# Substitutions in a minibinder against amicyanin

A phenylalanine sits in a loop of amicyanin from Roseovarius, next to a valine, a histidine and a proline. This largely nonpolar patch anchors the site of a 92-residue helical minibinder.

Target sequence: MILKRRQFLACSGAALAVPARAHDKSFTVVIRSFSFEVPESELHPTDKVTFVNHDIAAHTASAIDGSWDTGILEKGESITLTIAQGWIGDFYCVFHPNMTGTLLIGSL

Starting binder: NMLINMVKKMIRDMFAQVRELKKKGKSDKEIEDFIMEEGNDIMQVIKRQMKSEREKREAKREAIKLIREEAKQEDPEVRKMVKQMIKEMEAQ

All structures here, and every gain, loss or tie, are computed estimates rather than measurements.

The phenylalanine is target F95, initially contacted by binder M6, K9 and M10 in helix 1 and V45 in helix 2. Helix 1 also runs along target I56, A57 and A58, while helix 2 meets target F34, Y92, H96 and P97. Substitution positions always refer to the binder.

## Trial 1: D to L at position 13, E to M at position 38

With this pair, the binder is predicted to fall far short of the running best, here the starting design. Binder D13 originally lies against target A57 and hydrogen-bonds to the backbone of A58, while binder E38 grazes target F34 and H96. The variant has no reliable pose. Leucine cannot make that side-chain hydrogen bond, a plausible cost, although either substitution could be responsible.

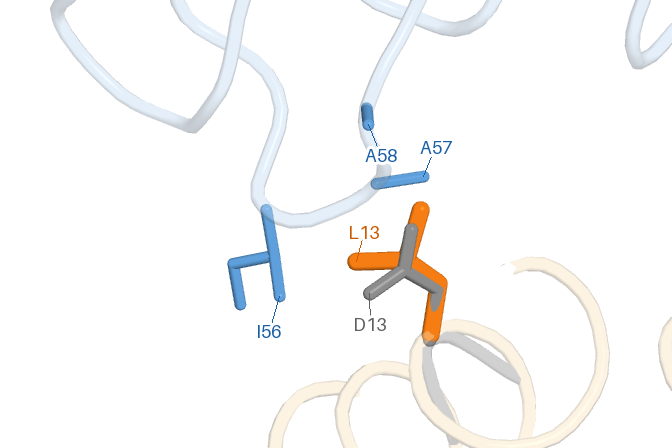
D to L at position 13 near target I56, A57 and A58, with the variant overlaid on the earlier pose (old side chain gray, new orange, target blue). The close-ups each come from a single predicted structure, whose polar contacts are dashed; the text counts only contacts that most of the models share.

## Trial 2: R to Y at position 48

Under this substitution, predicted affinity drops sharply. Binder R48 rests against target Y92 and P97, whereas tyrosine finds no lasting contact. A new hydrogen bond from binder E38 to target H96 does not compensate. Arginine's long, flexible chain probably reaches this surface in a way a rigid ring cannot.

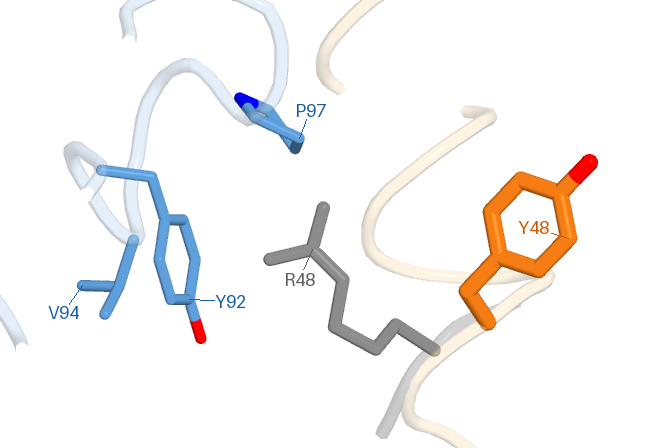
R to Y at position 48, with target Y92, V94 and P97.

## Trial 3: Q to Y at position 49, Q to G at position 73

Together, these substitutions produce a predicted gain in binding, and both are carried forward. Neither glutamine has a steady target contact. Binder Y49 now brushes target V94, while G73 in helix 3 stays off the interface. Elsewhere, binder Q17 gains contact with target F34, and binder D41 with target P97. Slightly better seating may explain the gain, but neither substitution can claim it alone.

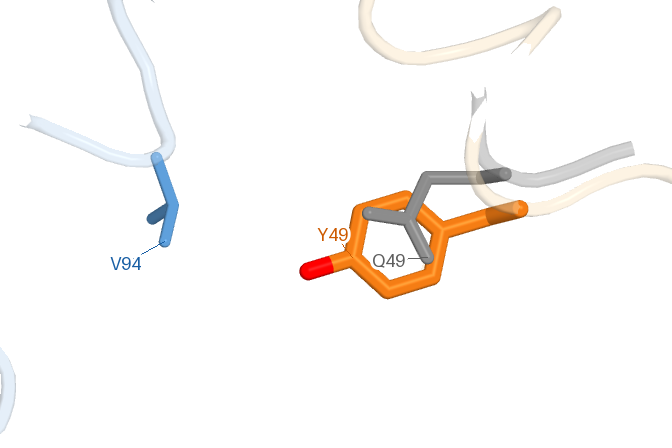
Q to Y at position 49, with target V94.

## Trial 4: E to L at position 38, D to M at position 41

This pair is likely to be strongly detrimental to binding. In the running best, binder E38 skims target F34 and H96, and binder D41 sits against target H96 and P97. The variant docks differently, with L38 on target P97 and M41 on target I64, Y92 and T100. Replacing two acids with greasy side chains may favor another placement, and new nonpolar contacts need not mean a better complex.

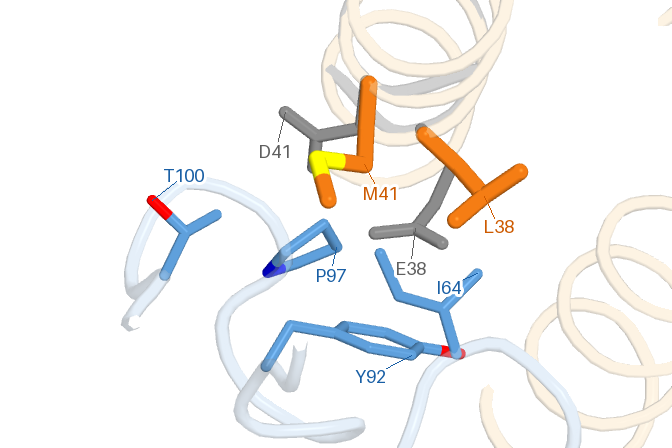
E to L at position 38 and D to M at position 41, with target I64, Y92, P97 and T100 and the old binder overlaid on the new pose.

## Trial 5: M to L at position 6, Q to L at position 17, R to W at position 48

This variant is predicted to underperform the running best by a wide margin. Beforehand, binder M6 covers target V94 and F95, Q17 touches target F34, and R48 both lies against and hydrogen-bonds to target Y92. Afterwards, no dependable pose emerges. Another ring at position 48 is a reasonable suspect given trial 2, but the leucines may contribute.

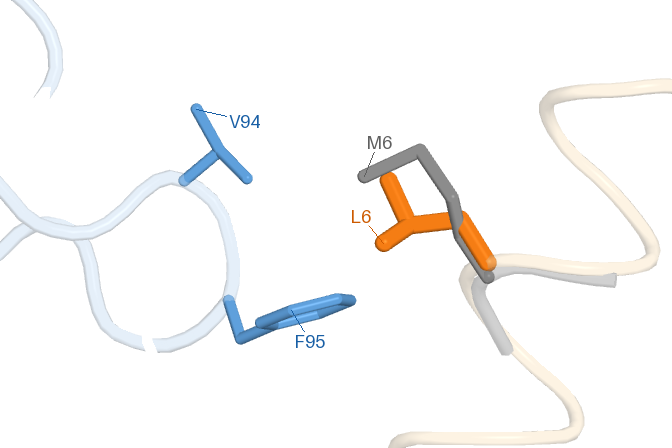
M to L at position 6 beside target V94 and F95, with the variant overlaid on the earlier pose.

## Trial 6: Q to V at position 17

With valine here, computed affinity goes up, and the substitution joins the running best. Binder Q17 contacts target F34, whereas V17 settles against target I56. A compact nonpolar side chain plausibly suits these hydrophobic neighbors better than a polar amide does. The leucine in trial 5 came with other changes, so it cannot show whether a larger one would fit.

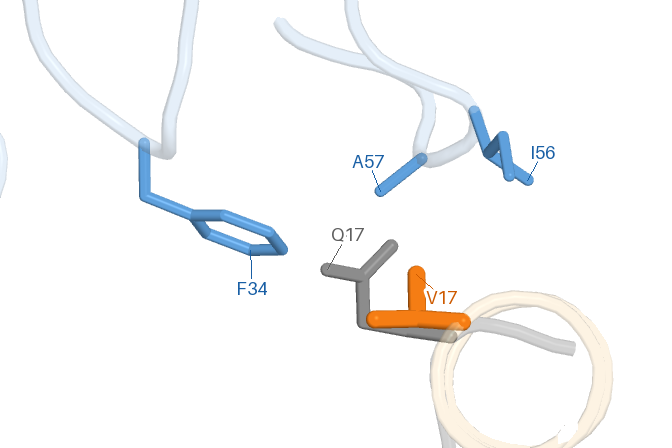
Q to V at position 17, with target F34, I56 and A57.

## Trial 7: K to E at position 9, D to S at position 13, E to A at position 20

Introduced into the running best, these substitutions produce a large predicted loss. Binder K9 normally lies across target A58 and F95 and forms a salt bridge with target E74. Binder D13 bonds to the target A58 backbone, and E20 leans on target I56. The variant cannot be placed with confidence. Reversing the charge at position 9 probably repels target E74, while the shorter serine and alanine may surrender contacts.

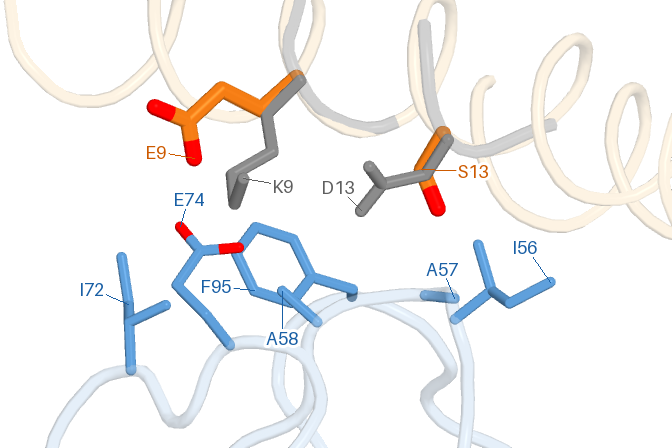
K to E at position 9 and D to S at position 13, overlaid on the earlier pose near target A57, A58, E74 and F95.

## Trial 8: E to K at position 32

This substitution is likely neutral for binding and is not kept. Neither side chain at this helix 2 position holds a target contact, which probably explains why a charge reversal matters so little.

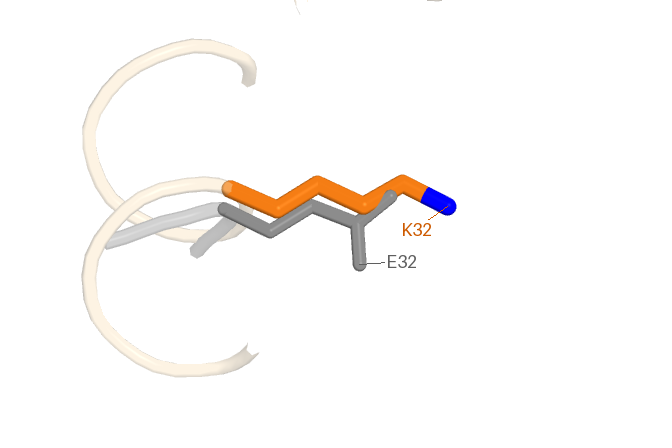
E to K at position 32, with no target residue near enough to draw.

## Trial 9: E to R at position 20, D to N at position 41, R to Y at position 48

The resulting binder is predicted to perform far below the running best. Binder R20 keeps the contact with target I56, but N41 retains target H96 while losing P97. Binder Y48 only grazes target Y92, without arginine's hydrogen bond. Binder E38 again bonds to target H96. The pattern echoes trial 2, so position 48 could account for much of the loss.

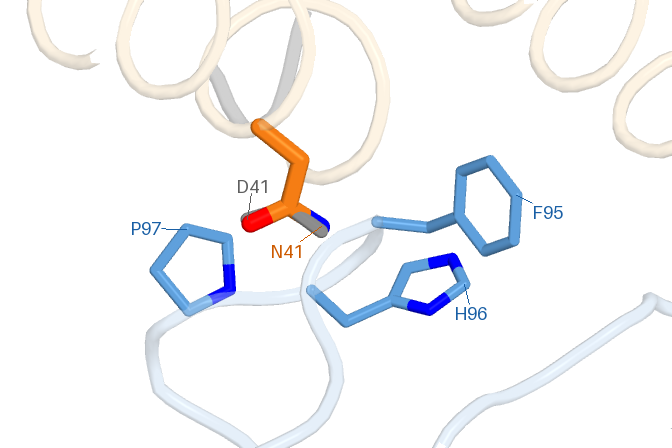
D to N at position 41, with target F95, H96 and P97.

## Trial 10: Q to M at position 44, K to R at position 65, E to S at position 70

Under these substitutions, predicted affinity rises, and all three are carried forward. Binder M44 rests on target P97 as glutamine did, and its nonpolar chain may better match the proline ring. Positions 65 and 70, in helix 3, have no steady target contact before or after. Meanwhile, binder K9 gains target I72, and binder R12 forms a salt bridge with target E74. No single substitution can be credited.

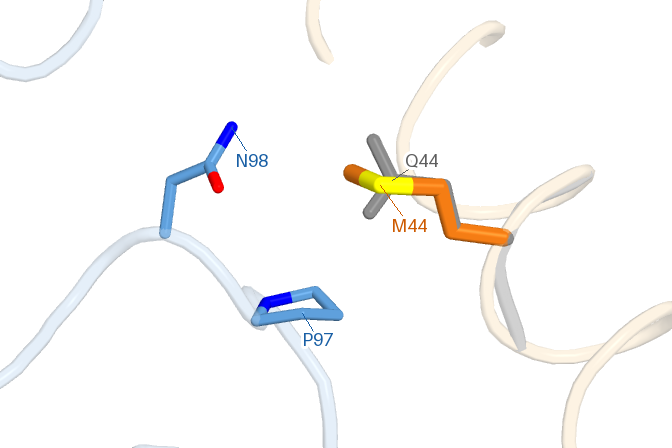
Q to M at position 44, with target P97 and N98 and the old binder overlaid on the new pose.

## Trial 11: A to L at position 16, Y to M at position 49

This pair produces no net change in predicted binding and is set aside. Binder L16 makes fuller contact with target I56 than alanine does, while M49 gives up tyrosine's light touch on target V94. The effects may cancel, or both may be small.

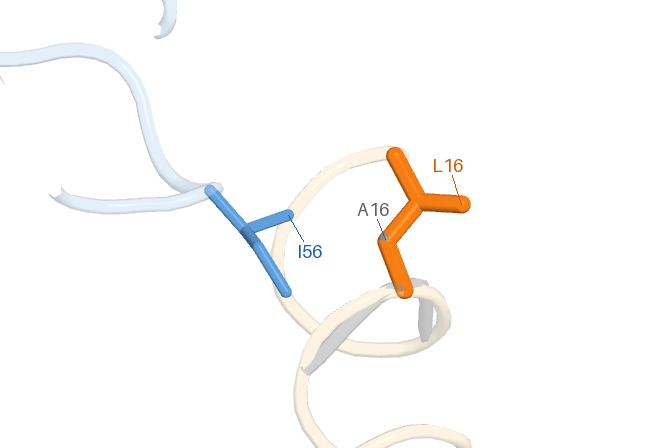
A to L at position 16, with target I56.

## Trial 12: D to E at position 13, I to L at position 31, R to K at position 48

These substitutions are likely to be very damaging to binding. Binder E13 keeps the backbone hydrogen bond to target A58 but brings its negative charge near target E74. Binder K48 still hydrogen-bonds to target Y92 but no longer lies against it, and position 31 stays off the interface. Binder M6 also loses target V94, K9 loses target I72, and R12 loses its salt bridge. Even conservative swaps appear able to disturb the fit when combined.

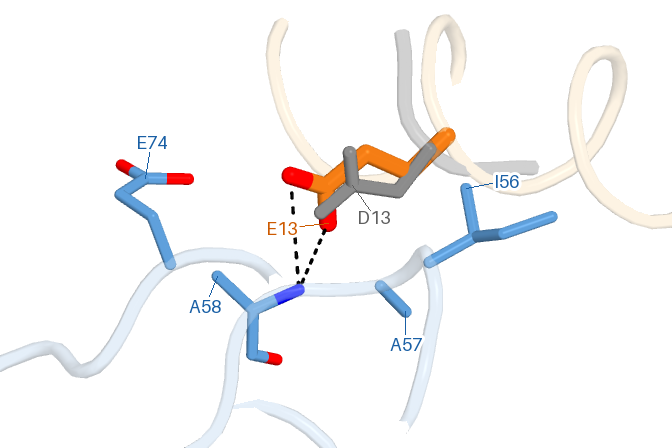
D to E at position 13, with target I56, A57, A58 and E74.

## Trial 13: R to Y at position 12, E to S at position 30, E to K at position 37

This binder is predicted to underperform the running best. The salt bridges from binder R12 to target E74 and from binder E37 to target R5 disappear, as does the slight contact of binder E30 with target I2. None of the replacements engages the target steadily, and binder K9 loses target I72. New contacts from binder E38 to target H96 and from R48 to target P97 apparently cannot offset the lost charge pairing.

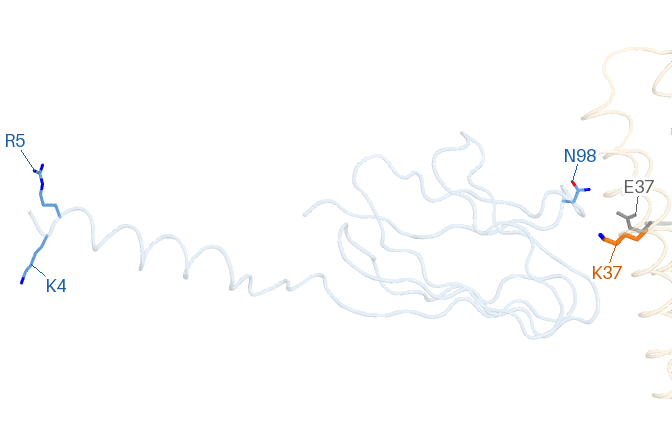
E to K at position 37, with target K4, R5 and N98.

## Trial 14: D to H at position 33

With histidine here, predicted affinity holds steady, and the running best is unchanged. Binder D33 only brushes target M1, and H33 has no lasting contact. That peripheral touch seems dispensable.

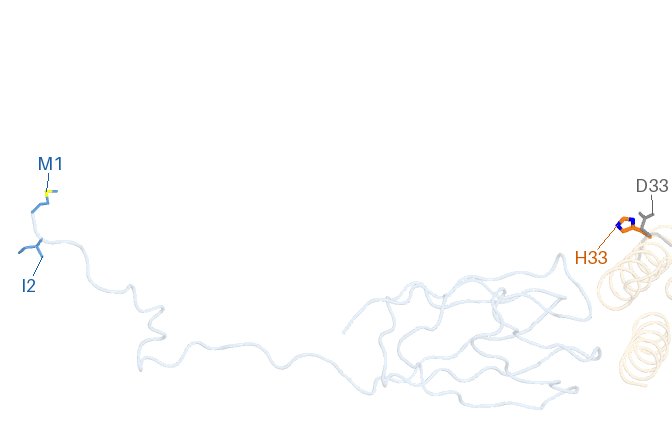
D to H at position 33, with target M1 and I2.

## Trial 15: M to Y at position 10, Y to F at position 49

Together, these substitutions produce a steep loss in computed binding. Binder M10 contacts target F95. Its replacement, Y10, also reaches target H96, but binder D41 loses that histidine, and F49 no longer touches target V94. Since trial 11 tolerates losing the V94 contact, crowding by Y10 is the likelier explanation, though it is not tested alone.

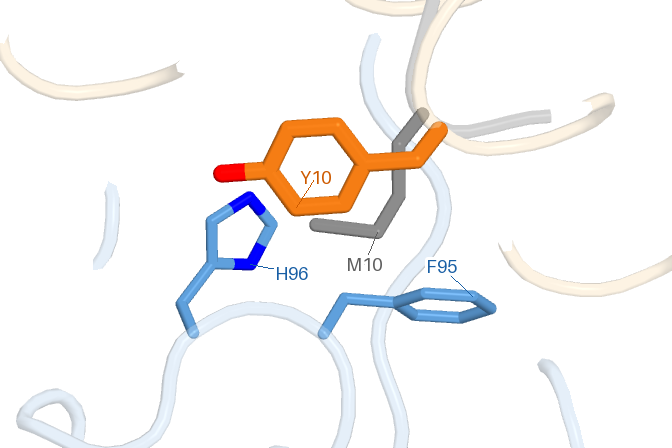
M to Y at position 10, with target F95 and H96.

## Trial 16: E to Q at position 20

This substitution is likely neutral relative to the running best and is not kept. Binder E20 and Q20 both lean on target I56, suggesting that this contact depends on shape more than charge.

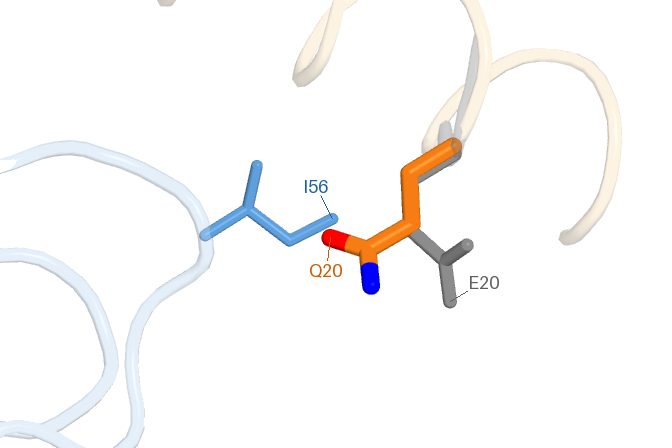
E to Q at position 20, with target I56.

## What this target wants from a binder

The best design comes from trial 10 and combines V17, M44, Y49, R65, S70 and G73. It is predicted to bind far better than the starting design, with a confidently modelled interface.

Final binder: NMLINMVKKMIRDMFAVVRELKKKGKSDKEIEDFIMEEGNDIMMVIKRYMKSEREKREAKREAIRLIRESAKGEDPEVRKMVKQMIKEMEAQ

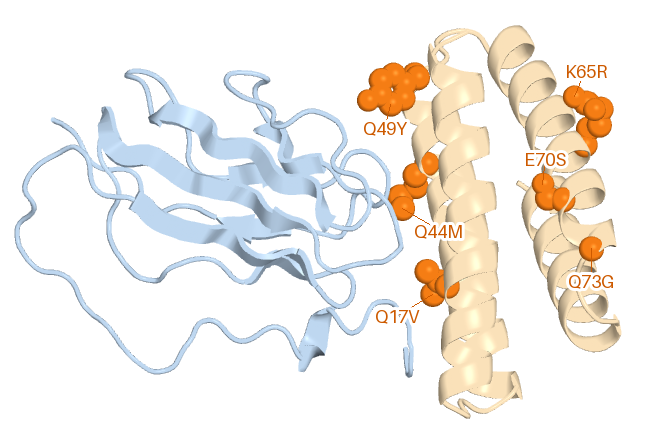
The final complex, with the target pale blue, the binder pale orange and side chains that differ from the start as orange spheres.

The predictions favor a nonpolar core, with binder M6, M10 and V45 around target F95, and binder M44 on target P97. They also favor a compact hydrophobic residue at position 17, where valine ends up against target F34 and I56. Binder F34 adds contact with the target's own F34.

Around that core, the favored design pairs charges: binder K9 and R12 with target E74, and binder E37 and D41 with target R5. It keeps aspartate at position 13 for the target A58 backbone, and arginine at position 48 for both packing and hydrogen bonding with target Y92. Positions 20, 32 and 33 appear more forgiving.

The clearest predicted change to avoid is tyrosine at position 48. On evidence from combined substitutions, the predictions also caution against a bulky ring at position 10, any tested replacement of D13, greasy residues at both 38 and 41, and charge reversals opposite target E74 or R5.